The surface covered by the binder, on a putative transcriptional regulator from Lactobacillus, was largely hydrophobic. It comprised a short exposed strand, the loops beside it and the helices on either side. The binder was a 94-residue miniprotein. All structures and binding outcomes described here were computed, and none was measured.

Target sequence: MKNRIKELRLKNHLTLRRLGKELDMYDSRISQYETGKRQPNIETWQKLADYFNVSVPYLQGFININIPNNFKFNSKKDAIDCIEKIMKALDISKEDLEKSIKDEKQD

Starting binder sequence: SDEKIKMKIDLKDEEGEKEEEFEVLNSDSEEMILIKVLVNILKTAFGDEFKDFKKEALKKLKELHKKNASPEEVKKEFKKIAKKHALKVLKRLN

Co-folded model of the target and the binder:
């Protein structure tokens, strides 16, 4: 699975050297992470995800929804909006869930 | 390997600030990761609904354990219950 390290670095207008300086890493090591030649350990994944303010799974390329690693809600309305976004991403299960609820309530 | 990925939810509203840190597994499917996020949003921001979710999930877990349900069936039921309670939150406020 192709990760998003290079994509996010370029979107933030960062060179390998600049990102390495921000994260206290050699630019050669970050290049190896971007190409998949070397896998970050979990601490390094967390560090990168925190820097880019994305989730680790999104950074790793395991999920396609761009969710943050640290959610910051200023109201319950923000939390509801986030639930709605996530529920839309899970939409392929919605009809099965509604059928199950209907069966519990009786024919 | 089945490494743990830390995630966090921070709510800062009129009632104060509440923070929940939780984990997803590197081996979790996209759906399971999103379900865990949903559950922790409920825990952080909708405590009464989370209490209902937890009660229902524990009851179902006991039933599934009694009949020796597979891990896949347990995950399926967990996801179903989590989606149900998230939907209840959405319907209540609209």
């Amino acid at each position: 699975m192709k990760n998003r390290i290079k994509e996010l670095r370029l979107k933030n207008h960062l060179t390998l050297r600049r990102l390495g300086k921000e994260l206290d890493m050699y630019d050669s090591r970050i290049s190896q992470y971007e190409t998949g030649k070397r896998q970050p350990n979990i601490e390094t994944w967390q560090k990168l995800a925190d820097y880019f303010n994305v989730s680790v799974p999104y950074l790793q390329g395991f999920i396609n929804i761009n969710i943050p690693n640290n959610f910051k809600f200023n109201s319950k309305k923000d939390a509801i909006d986030c639930i709605e976004k996530i529920m839309k991403a899970l939409d392929i299960s919605k009809e099965d869930l509604e059928k199950s609820i209907k069966d519990e309530k009786q024919d | 390997s089945d490494e743990k990925i830390k995630m966090k939810i921070d709510l800062k509203d009129e009632e104060g600030e509440k923070e929940e840190e939780f984990e997803v597994l590197n081996s979790d499917s996209e759906e399971m990761i999103l379900i865990k996020v949903l559950v922790n949003i409920l825990k952080t921001a909708f405590g009464d609904e989370f209490k209902d979710f937890k009660k229902e999930a524990l009851k179902k877990l006991k039933e599934l354990h009694k009949k020796n349900a597979s891990p896949e069936e347990v995950k399926k039921e967990f996801k179903k219950i989590a989606k149900k309670h998230a939907l209840k939150v959405l319907k209540r406020l609209n």

Initially, the binder's first strand paired through its backbone with target N69, F71 and F73. Its first helix lay across target P57, F71, I83 and I86, and its third helix met target I80, M87 and L97. Each step made substitutions in the template, the best design up to that point, and was judged against it.

In the first step, L34->W with A86->Y seemed to leave predicted affinity intact, and the template was retained. The tryptophan, in the first helix, kept target I86 but exchanged I65 and L90 for I67 and F71, while the third-helix tyrosine added target L97. The binder shifted, and its I5 left target V56 and P57, so gains and losses may have cancelled.

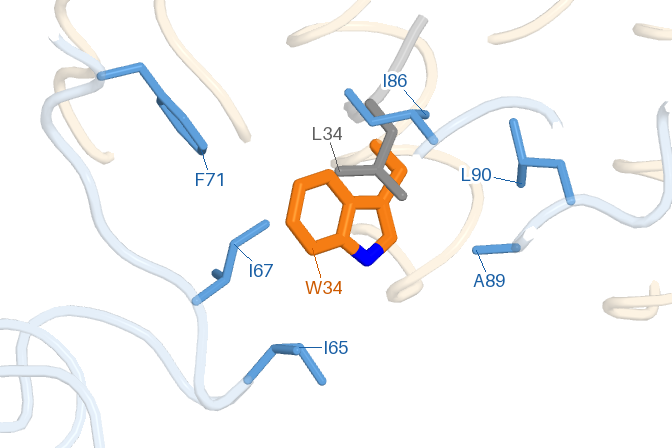
L34->W, with the old side chain gray, the new one orange, and target residues including I67, F71 and I86 blue. The close-ups each come from a single predicted structure, whose polar contacts are dashed; the discussion ignores those that don't recur across predictions.

Following N26->Q and K83->V, the complex showed improved binding in the model, and this variant became the template. The longer loop glutamine kept the hydrogen bond to target Q60 and also reached F62. In the third helix, valine traded target L97 for M87 and I92, a nonpolar setting that plausibly suited an uncharged residue. Either substitution could have been responsible.

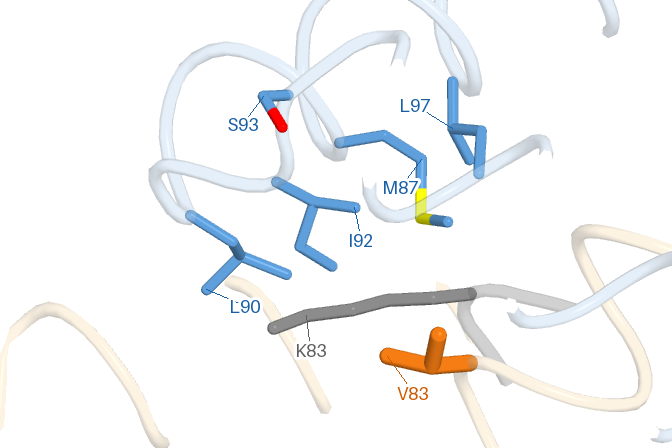
K83->V beside target M87, I92 and L97.

The interaction made by the D13->T variant kept roughly the predicted strength of the template, which stayed in place. This first-strand aspartate had only grazed target N74, S75 and K76, and threonine grazed K76 alone. The negative charge apparently contributed little, despite the nearby lysine.

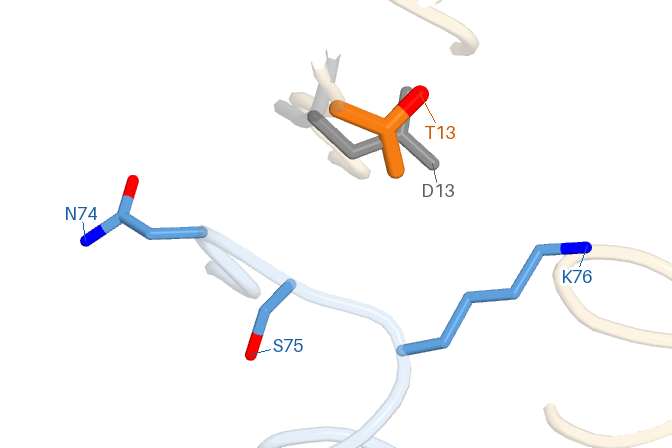
D13->T with target N74, S75 and K76.

Under I5->F, the modelled interface became stronger, and the substitution was carried forward. Isoleucine, early in the first strand, had rested on target V56 and P57, whereas phenylalanine spanned target I42 and V56. The larger ring probably covered this hydrophobic patch more fully, outweighing the loss of the hydrogen bond between binder Q26 and target Q60.

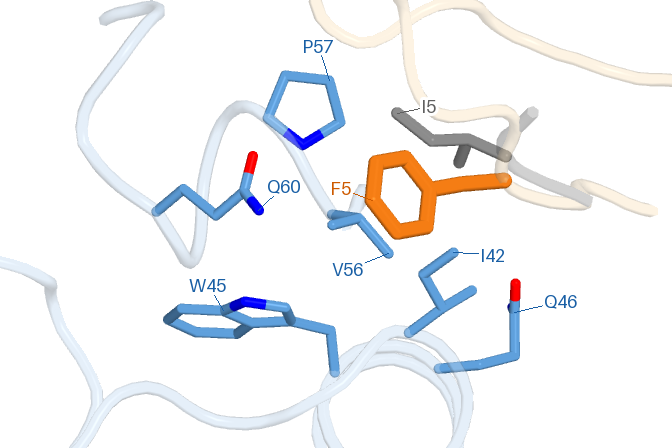
I5->F among target I42, W45, V56 and P57.

For the variant carrying F5->S and K8->S, predicted engagement of the target waned. Neither first-strand serine held a lasting contact: packing on target I42 and V56 vanished, as did position 8's backbone bonds to target N69 and F71, and the binder moved. Serine can make the same backbone bonds as lysine, so their loss was probably indirect.

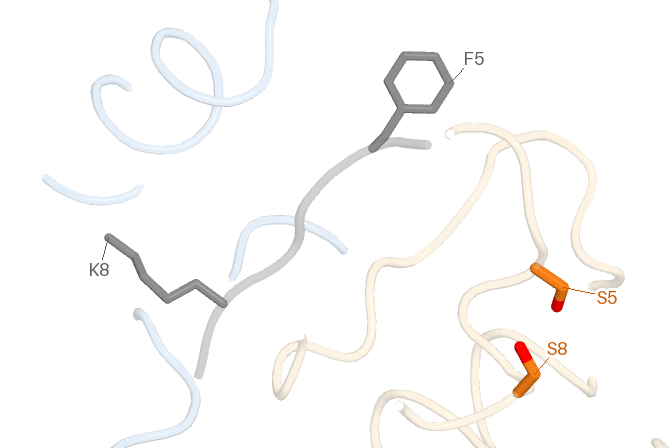
F5->S and K8->S, with the previous binder superimposed on the new pose.

The variant with E3->Q and I9->F probably bound less strongly, according to the prediction. Loop residue 3 still touched target I42, and first-strand residue 9 still lay against target F71 and F73. Binder M7 gained target I67 and binder E31 lost target L90, but these changes offered no clear explanation.

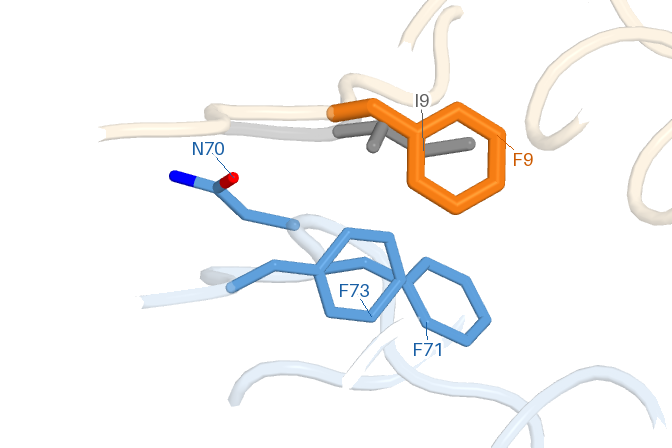
I9->F beside target N70, F71 and F73.

Together, F5->G and L93->F seemed to diminish predicted affinity. Glycine gave up the ring's packing on target I42 and V56 and merely skimmed Q46 and V56, while residue 93 in the third helix remained on target I80. The missing ring, perhaps with added strand flexibility, was the likelier cause.

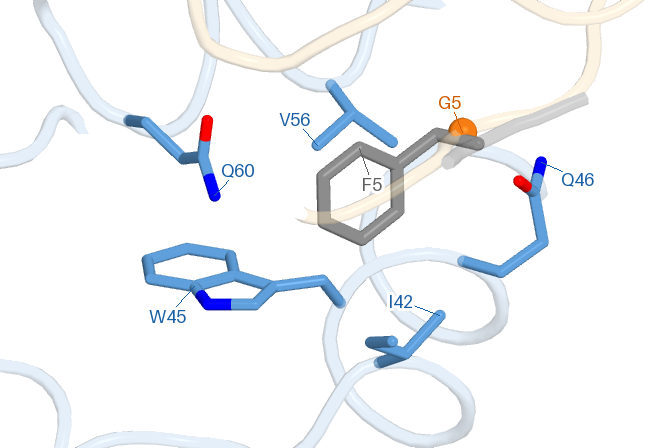
F5->G with target I42, Q46 and V56.

Following E3->Y and K88->Y, the complex showed essentially unchanged computed binding, and neither was kept. Tyrosine at position 3 lay on target I42 as glutamate had. In the binder's third helix, K88 had scarcely reached target E104, and its replacement found no stable partner, so neither ring engaged anything new.

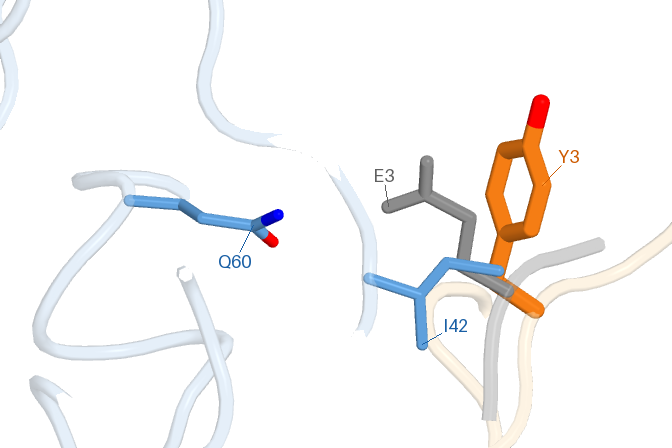
E3->Y near target I42 and Q60.

The interaction made by the Q26->Y variant lost a great deal of predicted strength against the template. The loop gave up its packing on target F62, and tyrosine only brushed target I42, W45, V56 and Q60. Binder F5 also lost target I42, suggesting that the bulky newcomer disturbed a patch already occupied by a ring.

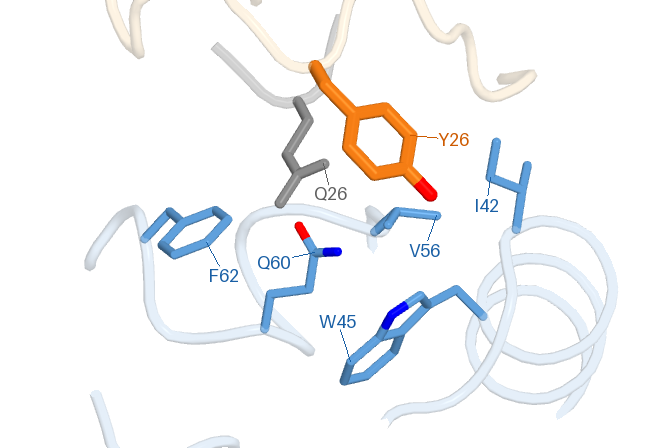
Q26->Y among target I42, W45, V56, Q60 and F62.

Under L93->F alone, the modelled interface became neither stronger nor weaker, and leucine was retained. Both side chains packed against target I80, so an aromatic ring apparently offered no advantage. This step also pointed to glycine as the source of the earlier decline with F5->G and L93->F.

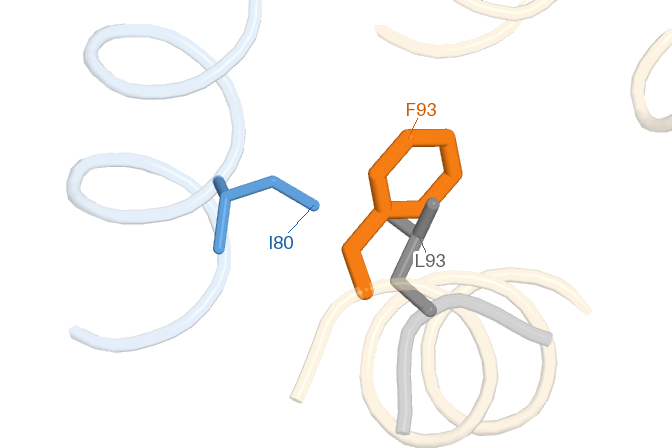
L93->F beside target I80.

With E3->S and V89->W, predicted engagement of the target weakened. Serine preserved the contact with target I42. Valine in the third helix had lightly touched target I80 and I83, whereas tryptophan made no persistent contact, and binder F46 lost target A79. The large ring may have fitted poorly, although the two effects were not separated.

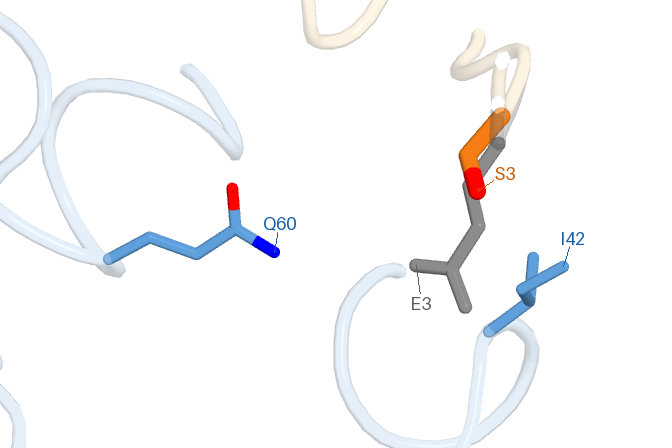
E3->S near target I42 and Q60.

The variant with Q26->E and L38->A was expected to bind about as strongly as the template, and was not adopted. Glutamate kept target F62 and added packing and a hydrogen bond to Q60. Alanine in the first helix retained target I86 but no longer reached I83. A gain may have offset a loss, or both effects may have been small.

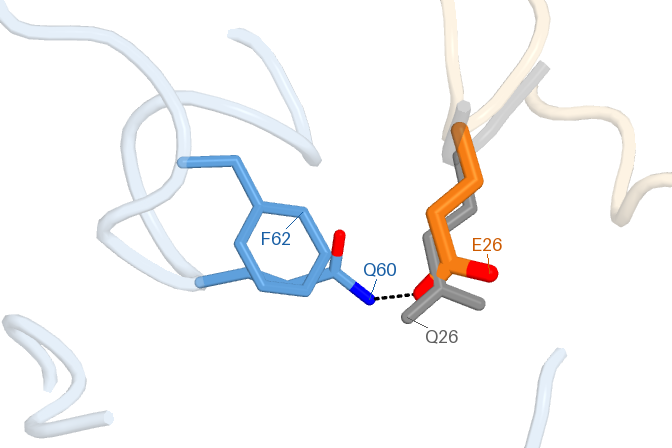
Q26->E with target Q60 and F62.

The pair E3->P and V24->I seemed to enhance predicted affinity, and both entered the template. In the second strand, isoleucine's extra carbon turned a marginal contact with target P57 into packing. Proline stayed on target I42 and may have stiffened its loop, and binder Q26 regained its hydrogen bond to target Q60. The gain could not be assigned to either substitution alone.

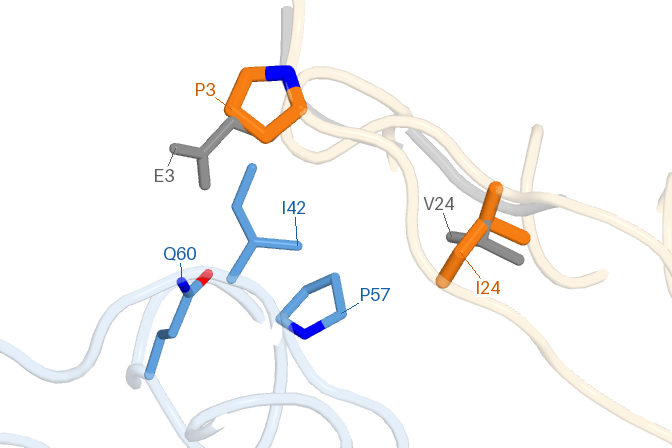
E3->P and V24->I with target I42, P57 and Q60.

Following L11->F and I24->E, the complex showed severely impaired binding in the model. First-strand residue 11 lost target F73 and S75, and residue 24 lost target P57. The binder shifted, breaking the backbone hydrogen bonds of its K6 to target Q46 and N69. Excess bulk on the paired strand, a charge against nonpolar proline, or both could have been responsible.

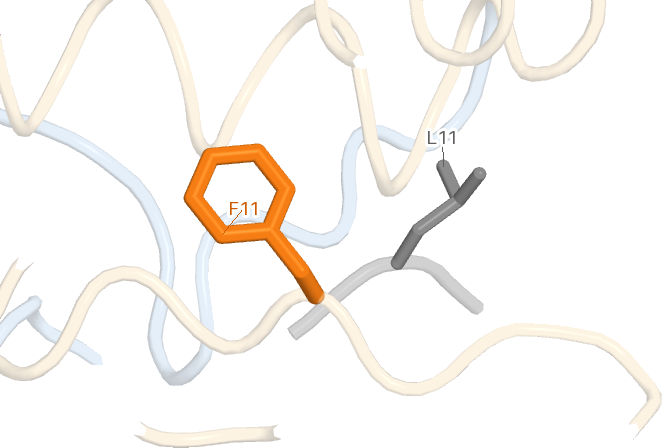
L11->F, with the previous binder superimposed on the new pose.

The interaction made by the variant with I41->V and L93->R held about the same predicted strength, leaving the template unchanged. Valine in the first helix kept target F73 and I83 and exchanged C82 for A79. Arginine still lay along target I80 and formed a salt bridge with target E84, with no evident net benefit, as is common for charge pairs exposed to water.

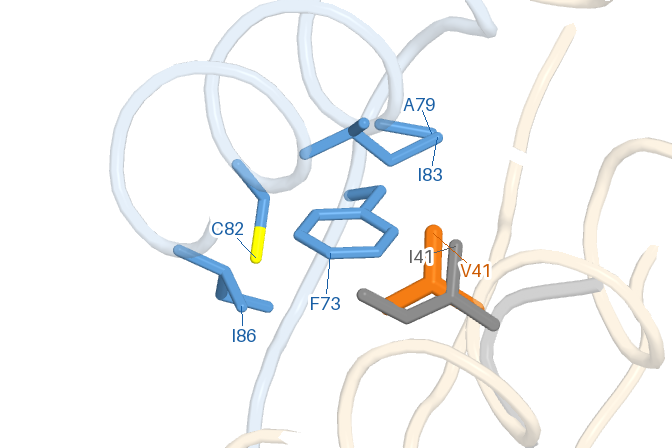
I41->V among target F73, A79, C82 and I83.

Under I9->N and E15->K, the computed interface became weaker. Asparagine lost isoleucine's packing against target F71 and F73, and the binder settled differently, with its P3 and F5 leaving target I42. Loop residue 15 lost only a glancing contact with target K76. A polar group facing two aromatic rings seemed the likelier cause, though repulsion between the lysines was not excluded.

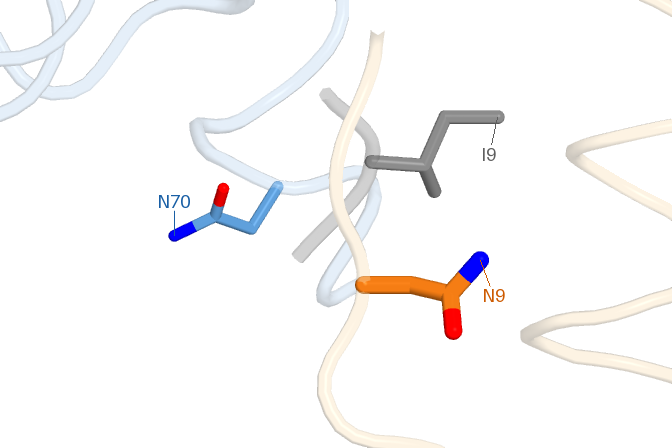
I9->N near target N70, with the previous binder superimposed on the new pose.

Predicted engagement of the target by the variant with L38->M and K88->Y persisted almost unchanged, and neither was carried forward. Methionine kept leucine's contacts with target I83 and I86 and added M87, but binder V83 lost that same residue, so packing was perhaps only redistributed. Position 88 had no settled contact before or after.

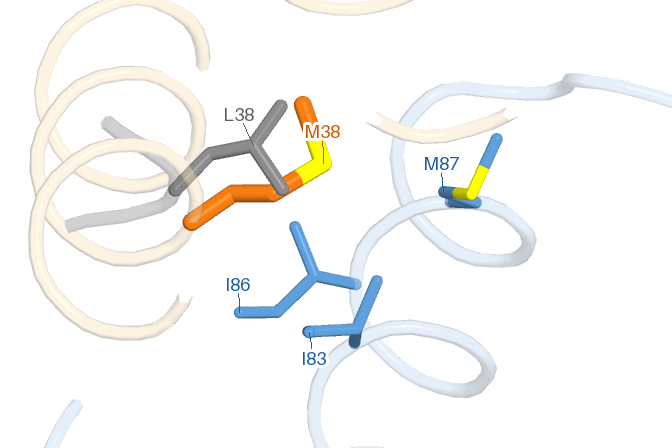
L38->M beside target I83, I86 and M87.

The variant with M7->N and I33->V was predicted to bind far less strongly. Methionine in the first strand had packed against target N69, whereas asparagine only skimmed V56, P57 and F71. In the first helix, residue 33 left target P57 and I67 for F62. The binder moved and its F5 lost target I42 and V56, suggesting that one or both original side chains had helped to seat it.

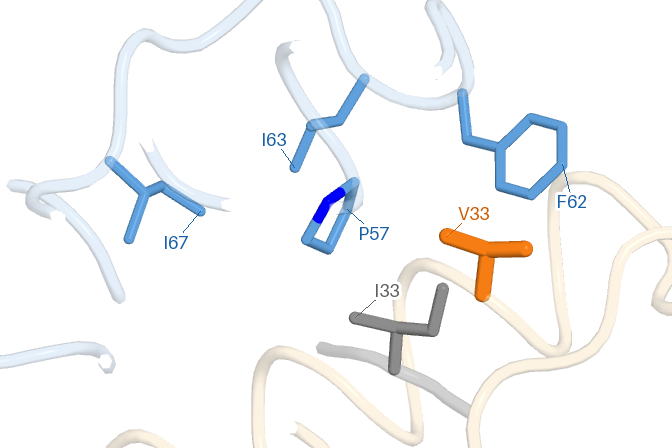
I33->V among target P57, F62, I63 and I67.

Combining K6->R with V89->I seemed to leave predicted affinity intact, and the template stood. Arginine, in the first strand, added packing on target Q46 and preserved the hydrogen bonds to target Q46 and N69, which involved the backbone and presumably depended little on the side chain. Isoleucine, like valine, remained at the fringe of target I80 and I83.

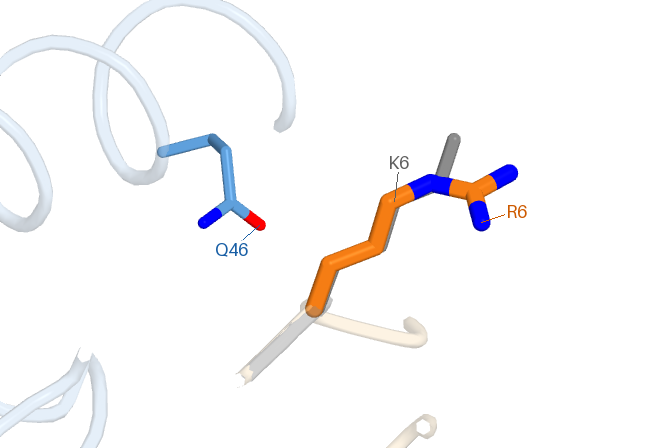
K6->R beside target Q46.

The best design overall carried E3->P, I5->F, V24->I, N26->Q and K83->V. It was predicted to bind far better than the starting design, and its interface was modelled with confidence.

Final binder sequence: SDPKFKMKIDLKDEEGEKEEEFEILQSDSEEMILIKVLVNILKTAFGDEFKDFKKEALKKLKELHKKNASPEEVKKEFKKIAVKHALKVLKRLN

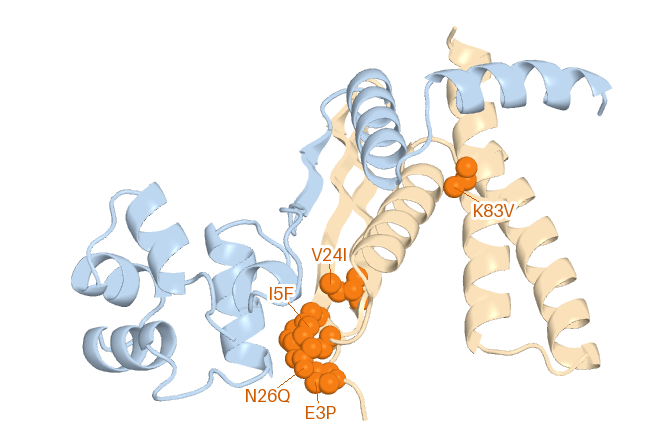
The final complex, with the target pale blue, the binder pale orange and the side chains that differ from the start as orange spheres.

The predictions favored a binder whose residues 8, 10 and 12 paired through the backbone with target N69, F71 and F73, with aliphatic side chains at 9 and 11 against the target's aromatic rings. The clearest single preference was for phenylalanine at binder position 5, over target I42 and V56. The favored design also placed isoleucines 24 and 33 on target P57, a slender polar residue at 26 beside target Q60 and F62, and valine 83 against target M87 and I92. Hydrophobic binder residues 34, 37, 38, 41, 46, 90 and 93 covered the target helix from A79 to L90, with some latitude at 34, 38, 41 and 93.

The predictions disfavored a very small residue at binder position 5 and tyrosine at 26. Paired substitutions argued, less conclusively, against polar or charged residues at 7, 9 and 24, a shorter side chain at 33, and aromatic bulk at 9, 11 and 89.